Side-chain substitutions in a minibinder against peptide deformylase

A protein surface that mixes exposed hydrophobic groups with bare backbone poses a chemical problem. Covering the hydrophobic groups releases water and tends to be favorable, but any polar group covered along with them needs a new hydrogen-bond partner. Peptide deformylase 1 from Xanthomonas campestris pv. campestris presents such a surface, made of loops and helical segments. The binder considered here is an 83-residue minibinder that meets it mainly with side chains from its strands.

Target sequence: MIREIIRMGDKRLLRVAPPVTNLGSDELHALVADMFETMDAARGVGLAAPQIAVDLQLMVFGFEASERYPEAPAVPRTALANVQIEPLSDEMENGWEGCLSIPGLRAVIPRHRVIRYSGFAPDGTPIEREAEGFHARVVQHEYDHLVGRLYPSRIENFDTFGFEDVLSYDL

Starting binder sequence: GIEEEVIRLVKEAGYSEIKFVKRRDLYAEDYKIIAFEFKAKDKDGEKVRLRIYVKVDLKDGEWTVILAFAKNDKGARNIELKQ

Predicted starting complex, target first:
């Protein structure tokens, strides 16, 4: 089932989400299926549970090819619960970000270029991966939702923040 | 105007020594978003940067705070402005 994506201004985006406690349950698998369907319908590359008003440490992400980010390499289609992130160096990388909860806008956001992230698949299988570049960016973006943080809080150059159909800033 | 009211809300939230840094207006057809940045001190006297986003209805001028943050060397935290 496609869920409503709540937008910036809704306080439910500003909460710190609790862990998932029902790994392996039919209920969690159904929620993950809804999240993937919702992300796909919005043509997104990631979606966090708080964006559909579900207060859980749960995200989905991944694509083989993206219209929004046509030069981005493929990212494995993943559902991830109880997420942890560790930067693997101090190297930061600027890149364009938009958010399904902030429709029509984008900005250049600095993220760690290389991270290790971990969590659990819906069936309880542990996941641990090293990621870089756009893959790392997507995971960091979705992780922010789990701690109540939206990308406008990370904008360093406001000249990059604007409506995507008008904005003409080059990286 | 809106800037003066935003400064009042920020003072009521417990921030002091508020200094304007910058403003950016982003126009859509029926509304705009104003992004404000201020320097301030929190209730403990620590230096912070404030970022306040408001949405303004262009038809009637009604506006609301849609996102507000305080940032220092340790990170950012959401703040609530009671409008």

Every structure and outcome described here is computed, and none comes from a binding measurement.

In the starting model, the binder's first three strands face the target stretch from Pro152 to Phe163, which includes the rings of Phe158, Phe161 and Phe163. The fourth strand lies against target Met8, Gly9, Pro152 and Ser153, while the end of the binder chain reaches target Gly148 and Lys11. Each variant carries one substitution in the binder and is compared with the reference, the best design up to that point. The starting design is the first reference.

Arginine in place of Leu26 leaves the design a weaker binder in the prediction. The leucine, on the first strand, rests against target Phe161, Gly162 and Phe163. The variant cannot be placed reliably on the target, so its contacts are unknown, but a charged group is plausibly a poor match for this nonpolar patch.

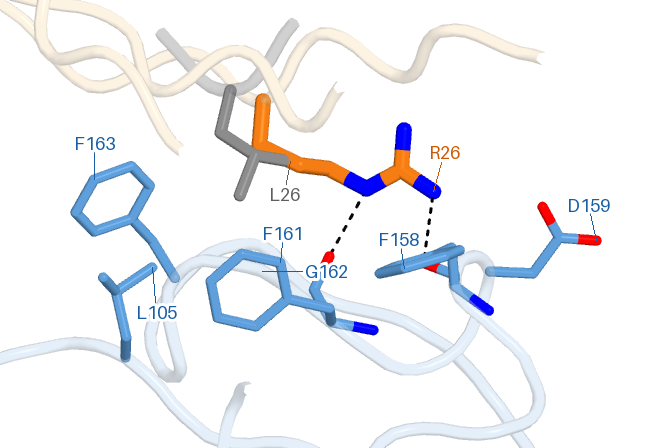
Arginine (orange) in place of binder Leu26 (gray), with target residues in blue, including Phe161, Gly162 and Phe163. Throughout, dashed lines are the polar contacts of just the one model drawn; only those that persist from model to model count as bonds in the text.

With phenylalanine in place of Tyr53, the interface is predicted to become much stronger. The tyrosine, on the third strand, touches target Pro152 and Phe161 and forms a hydrogen bond to the Pro152 backbone. Phenylalanine gives up that bond, keeps the packing and also reaches target Phe158, while binder Arg24 loses its salt bridge to target Asp159. Removing the hydroxyl probably lets the ring settle among the nonpolar groups, which outweighs the polar contacts lost. This variant becomes the reference.

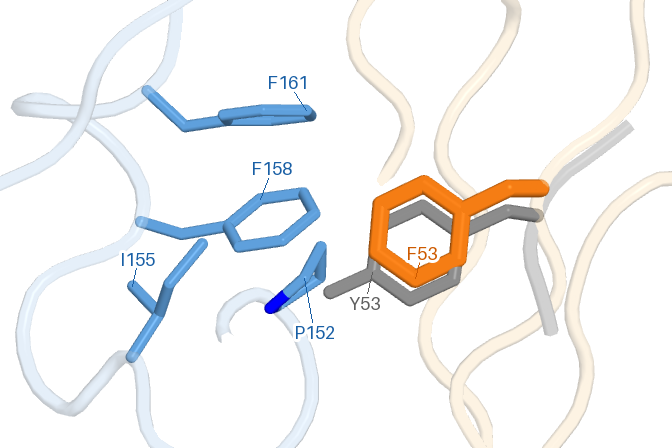
Phenylalanine in place of binder Tyr53, with target Pro152, Ile155, Phe158 and Phe161.

Relative to the reference, the variant with tyrosine in place of Arg24 is expected to bind worse. From the first strand, the arginine forms hydrogen bonds to the backbone of target Phe158, Asp159 and Phe161. Tyrosine lies against Phe158 and Phe161 but retains only the bond to Phe161, and some contacts shift elsewhere. A guanidinium group can serve several backbone carbonyls at once, and a ring with a hydroxyl appears to be an inadequate replacement.

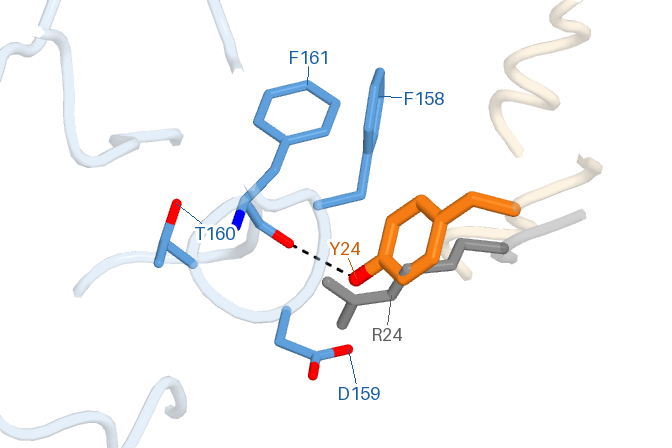
Tyrosine in place of binder Arg24, with target Phe158, Asp159, Thr160 and Phe161.

For tyrosine in place of Arg51, the predicted affinity is an improvement over the reference. Both side chains extend from the third strand to meet target Phe158, but the arginine's hydrogen bond to the backbone of target Ile155 is lost. Binder Lys71 now bonds to the backbone of target Ser153 and Ile155. The gain may reflect a division of labor, with a ring facing the phenylalanine and the lysine satisfying the backbone. Tyr51 is carried forward with Phe53.

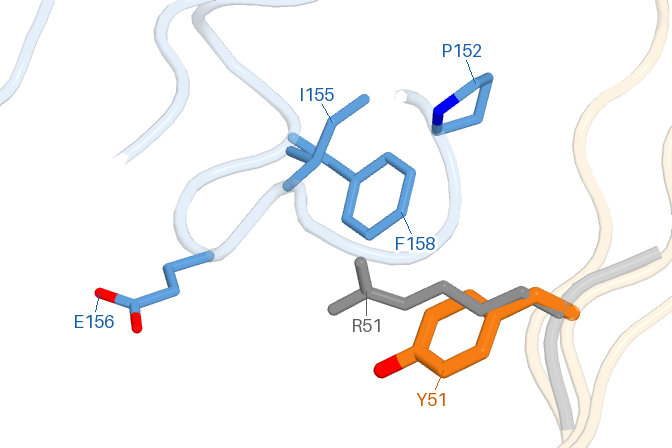
Tyrosine in place of binder Arg51, with target Pro152, Ile155, Glu156 and Phe158.

Glutamate in place of Tyr31 makes for a weaker predicted binder. The tyrosine, on the second strand, leans on target Phe163, whereas glutamate finds no lasting partner. Binder Arg24 regains its salt bridge to target Asp159 but loses its bond to the Phe161 backbone. Reduced cover for Phe163 is a likely cause of the decline.

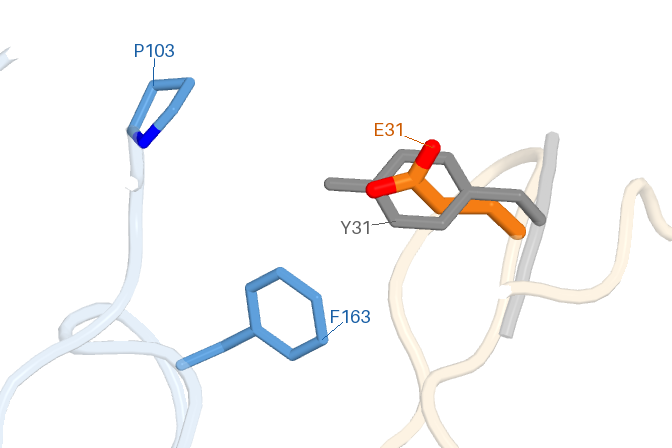
Glutamate in place of binder Tyr31, with target Pro103 and Phe163.

With glutamate in place of Asp57, the modelled interface becomes weaker. This third-strand position makes no persistent contact with the target in either form, and the substitution only adds a methylene group. The contacts do not explain the result.

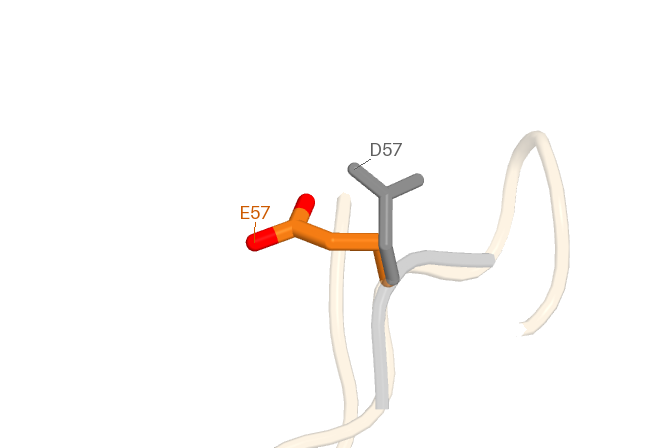
Glutamate in place of binder Asp57, with no target residue near enough to be drawn.

Compared with the reference, the variant with tyrosine in place of Asn78 is predicted to bind far worse. The asparagine, on the fifth strand, forms a hydrogen bond to the backbone of target Gly148. Tyrosine bonds instead to the backbone of target Leu150 and contacts Leu14, Arg149 and Ser153. These new contacts offer no obvious reason for so large a loss, although the site may simply fit a compact amide better than a bulky ring.

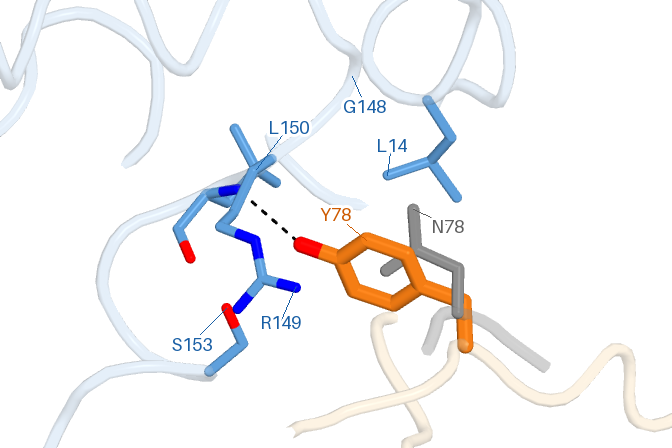
Tyrosine in place of binder Asn78, with target Leu14, Gly148, Arg149, Leu150 and Ser153.

For valine in place of Tyr31, the computed affinity shows a large decline from the reference. Like glutamate, valine fails to maintain the contact with target Phe163. Since valine is nonpolar, the two variants together suggest that hydrophobic character alone is insufficient and that the position needs the reach of a large side chain.

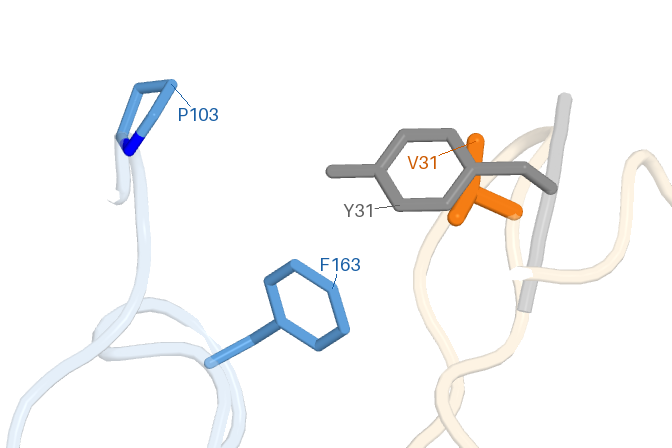
Valine in place of binder Tyr31, with target Pro103 and Phe163.

Lysine in place of Leu67 is predicted to leave a much weaker binder. The leucine projects from the fourth strand onto target Met8 and Pro152. No dependable bound arrangement emerges for the variant, so the explanation is tentative: an ammonium group would be costly to strip of water between these nonpolar residues.

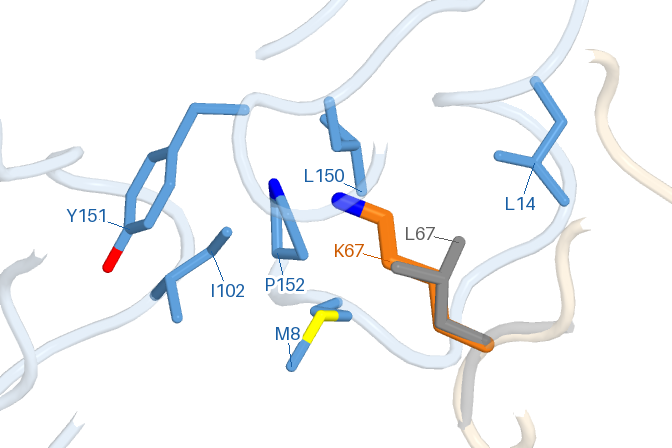
Lysine in place of binder Leu67, superimposed on the reference's pose, with target residues including Met8, Leu14, Leu150 and Pro152.

With serine in place of Phe69, the interface is expected to become far weaker. In the reference this fourth-strand ring covers target Pro152 and Ser153, while serine only grazes Ser153. Binder Lys71 loses its bonds to the target backbone, and the backbone bond between binder Ile66 and target Gly9 also disappears. New contacts from binder Lys22 and Arg24 do not compensate. The ring may therefore help to seat the whole strand.

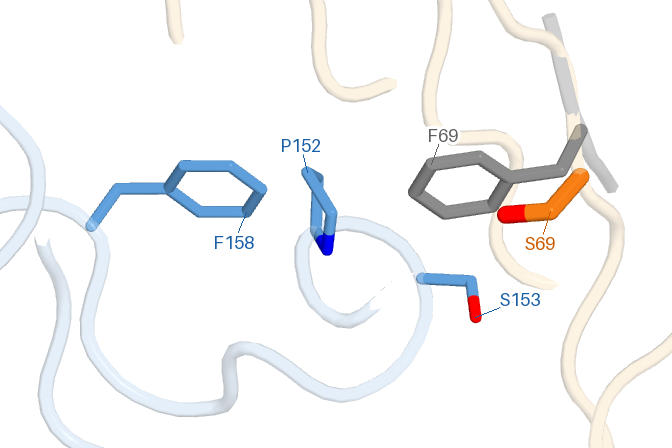
Serine in place of binder Phe69, with target Pro152, Ser153 and Phe158.

Relative to the reference, the variant with phenylalanine in place of Arg24 binds far worse in the prediction. The arginine here bonds to the backbone of target Phe158 and Phe161, which a phenyl ring cannot do. The variant's position on the target is too uncertain to describe, but the outcome agrees with the tyrosine variant in suggesting that position 24 needs hydrogen-bond donors, despite the aromatic surroundings.

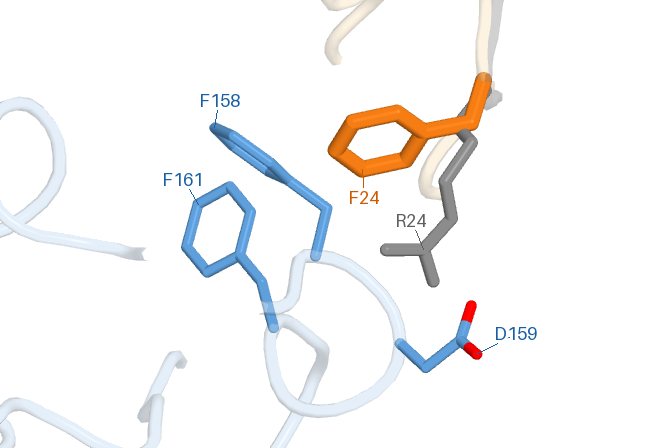
Phenylalanine in place of binder Arg24, with target Phe158, Asp159 and Phe161.

For isoleucine in place of Tyr27, the predicted affinity shows no clear departure from the reference. Either side chain at this first-strand position merely brushes target Phe163, so there is apparently little to gain or lose. The reference keeps Tyr27.

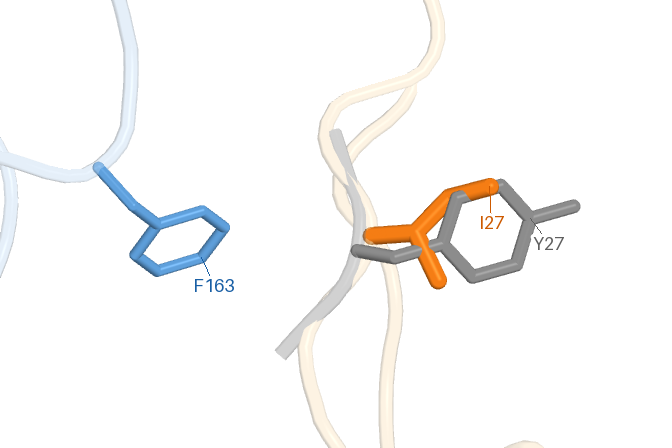
Isoleucine in place of binder Tyr27, with target Phe163.

Histidine in place of Glu80 leaves a far weaker binder, according to the calculation. The glutamate, in a loop near the end of the binder, forms a salt bridge with target Lys11. Histidine is mostly uncharged at neutral pH and makes only glancing contact with the lysine, so loss of the charge pair is the probable cause.

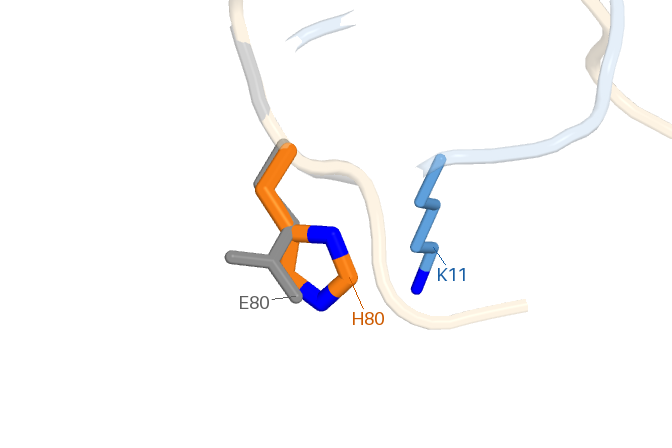
Histidine in place of binder Glu80, with target Lys11.

With valine in place of Phe53, the computed interface becomes much weaker. The phenylalanine contacts target Pro152, Phe158 and Phe161, and valine holds on to none of them. Binder Arg24 picks up contact with target Asp159, without rescuing the variant. Valine is presumably too short to fill the space among the target's rings.

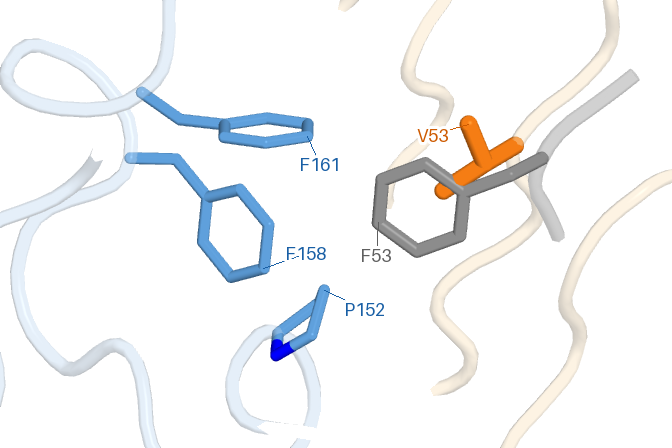
Valine in place of binder Phe53, with target Pro152, Phe158 and Phe161.

Against the reference, the variant with isoleucine in place of Leu67 is expected to bind much worse. It keeps the contact with target Met8 but exchanges Pro152 for Leu150. The two side chains are isomers of similar hydrophobicity, which points to shape as the cause: branching next to the backbone may keep isoleucine from covering the proline.

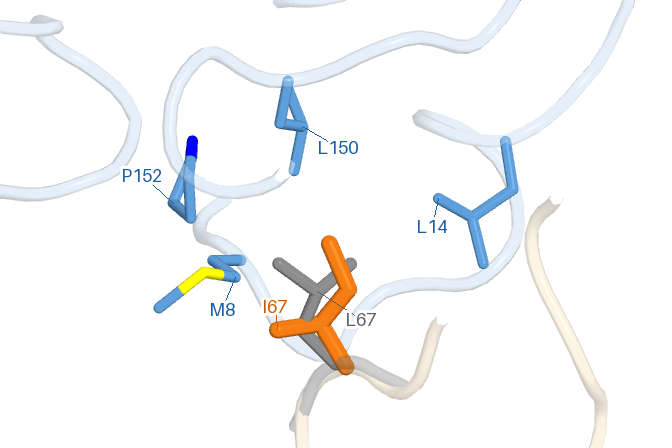
Isoleucine in place of binder Leu67, with target Met8, Leu14, Leu150 and Pro152.

For tyrosine in place of Phe53, the predicted affinity falls far below that of the reference. This restores the starting residue, which touches target Pro152 and Phe161 but again misses Phe158. The preference for phenylalanine thus holds with either arginine or tyrosine at binder position 51, supporting the inference that the hydroxyl interferes with the fit of the ring.

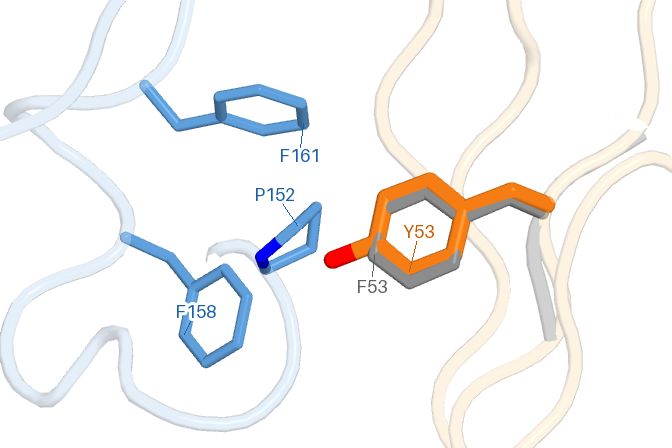
Tyrosine in place of binder Phe53, with target Pro152, Phe158 and Phe161.

Tyrosine in place of Leu67 gives a stronger predicted binder. It preserves the contacts with target Met8 and Pro152, extends to Leu14, Leu150 and Ser153, and forms a hydrogen bond to the Leu150 backbone. Unlike lysine it is uncharged, and unlike isoleucine it stays on the proline. There appears to be room here for both the ring and its hydroxyl. Tyr67 joins Tyr51 and Phe53 in the reference.

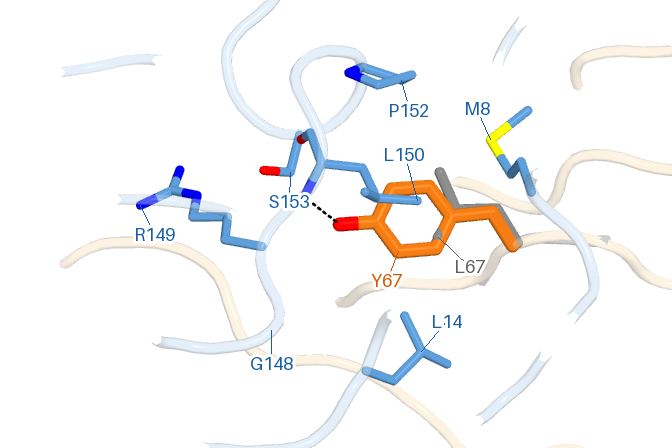
Tyrosine in place of binder Leu67, with target residues including Met8, Leu14, Leu150, Pro152 and Ser153.

With threonine in place of Asp60, the interface is predicted to be about as strong as before. Neither residue at this loop position stays in contact with the target, which is consistent with a neutral result. Asp60 is retained.

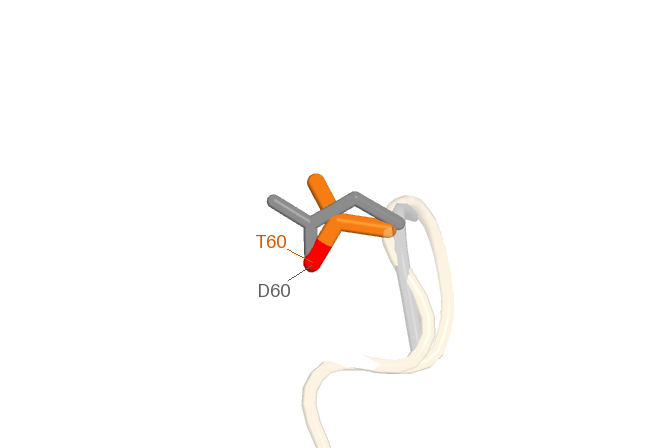
Threonine in place of binder Asp60, with no target residue close enough to appear.

The best design of the series combines tyrosine in place of Arg51, phenylalanine in place of Tyr53 and tyrosine in place of Leu67. It is predicted to bind far better than the starting design, and its interface is modelled with confidence.

Final binder sequence: GIEEEVIRLVKEAGYSEIKFVKRRDLYAEDYKIIAFEFKAKDKDGEKVRLYIFVKVDLKDGEWTVIYAFAKNDKGARNIELKQ

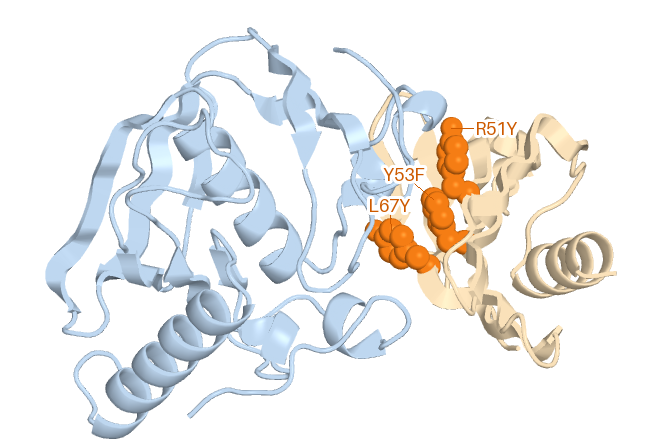
The whole final complex, with the target in pale blue, the binder in pale orange and the side chains that differ from the start as orange spheres.

Against this target, the predictions favor large, uncharged side chains of particular shapes over the hydrophobic surface. Binder position 53 does best with phenylalanine, set among target Pro152, Phe158 and Phe161. Position 67 does best with tyrosine, which spans target Met8 and Pro152 and bonds to the Leu150 backbone. Around them, binder Tyr51 meets target Phe158, binder Phe69 covers target Pro152 and Ser153, and binder Leu26 and Tyr31 cover target Phe163.

The predictions also favor keeping specific polar partners: binder Arg24 for the backbone of target Phe158 and Phe161, binder Asn78 for the backbone of target Gly148, and binder Glu80 for the charge of target Lys11. Binder Ile66 and Lys71 bond to the target backbone as well, although no variant tests them directly.

The choices to avoid, by the same predictions, are charged residues at binder positions 26, 31 and 67, small side chains at 31, 53 and 69, and rings at 24, 78 and 80. Even close relatives can be poor replacements, as tyrosine is at 53 and isoleucine at 67, so each side chain is best chosen for its exact shape as well as its chemical class.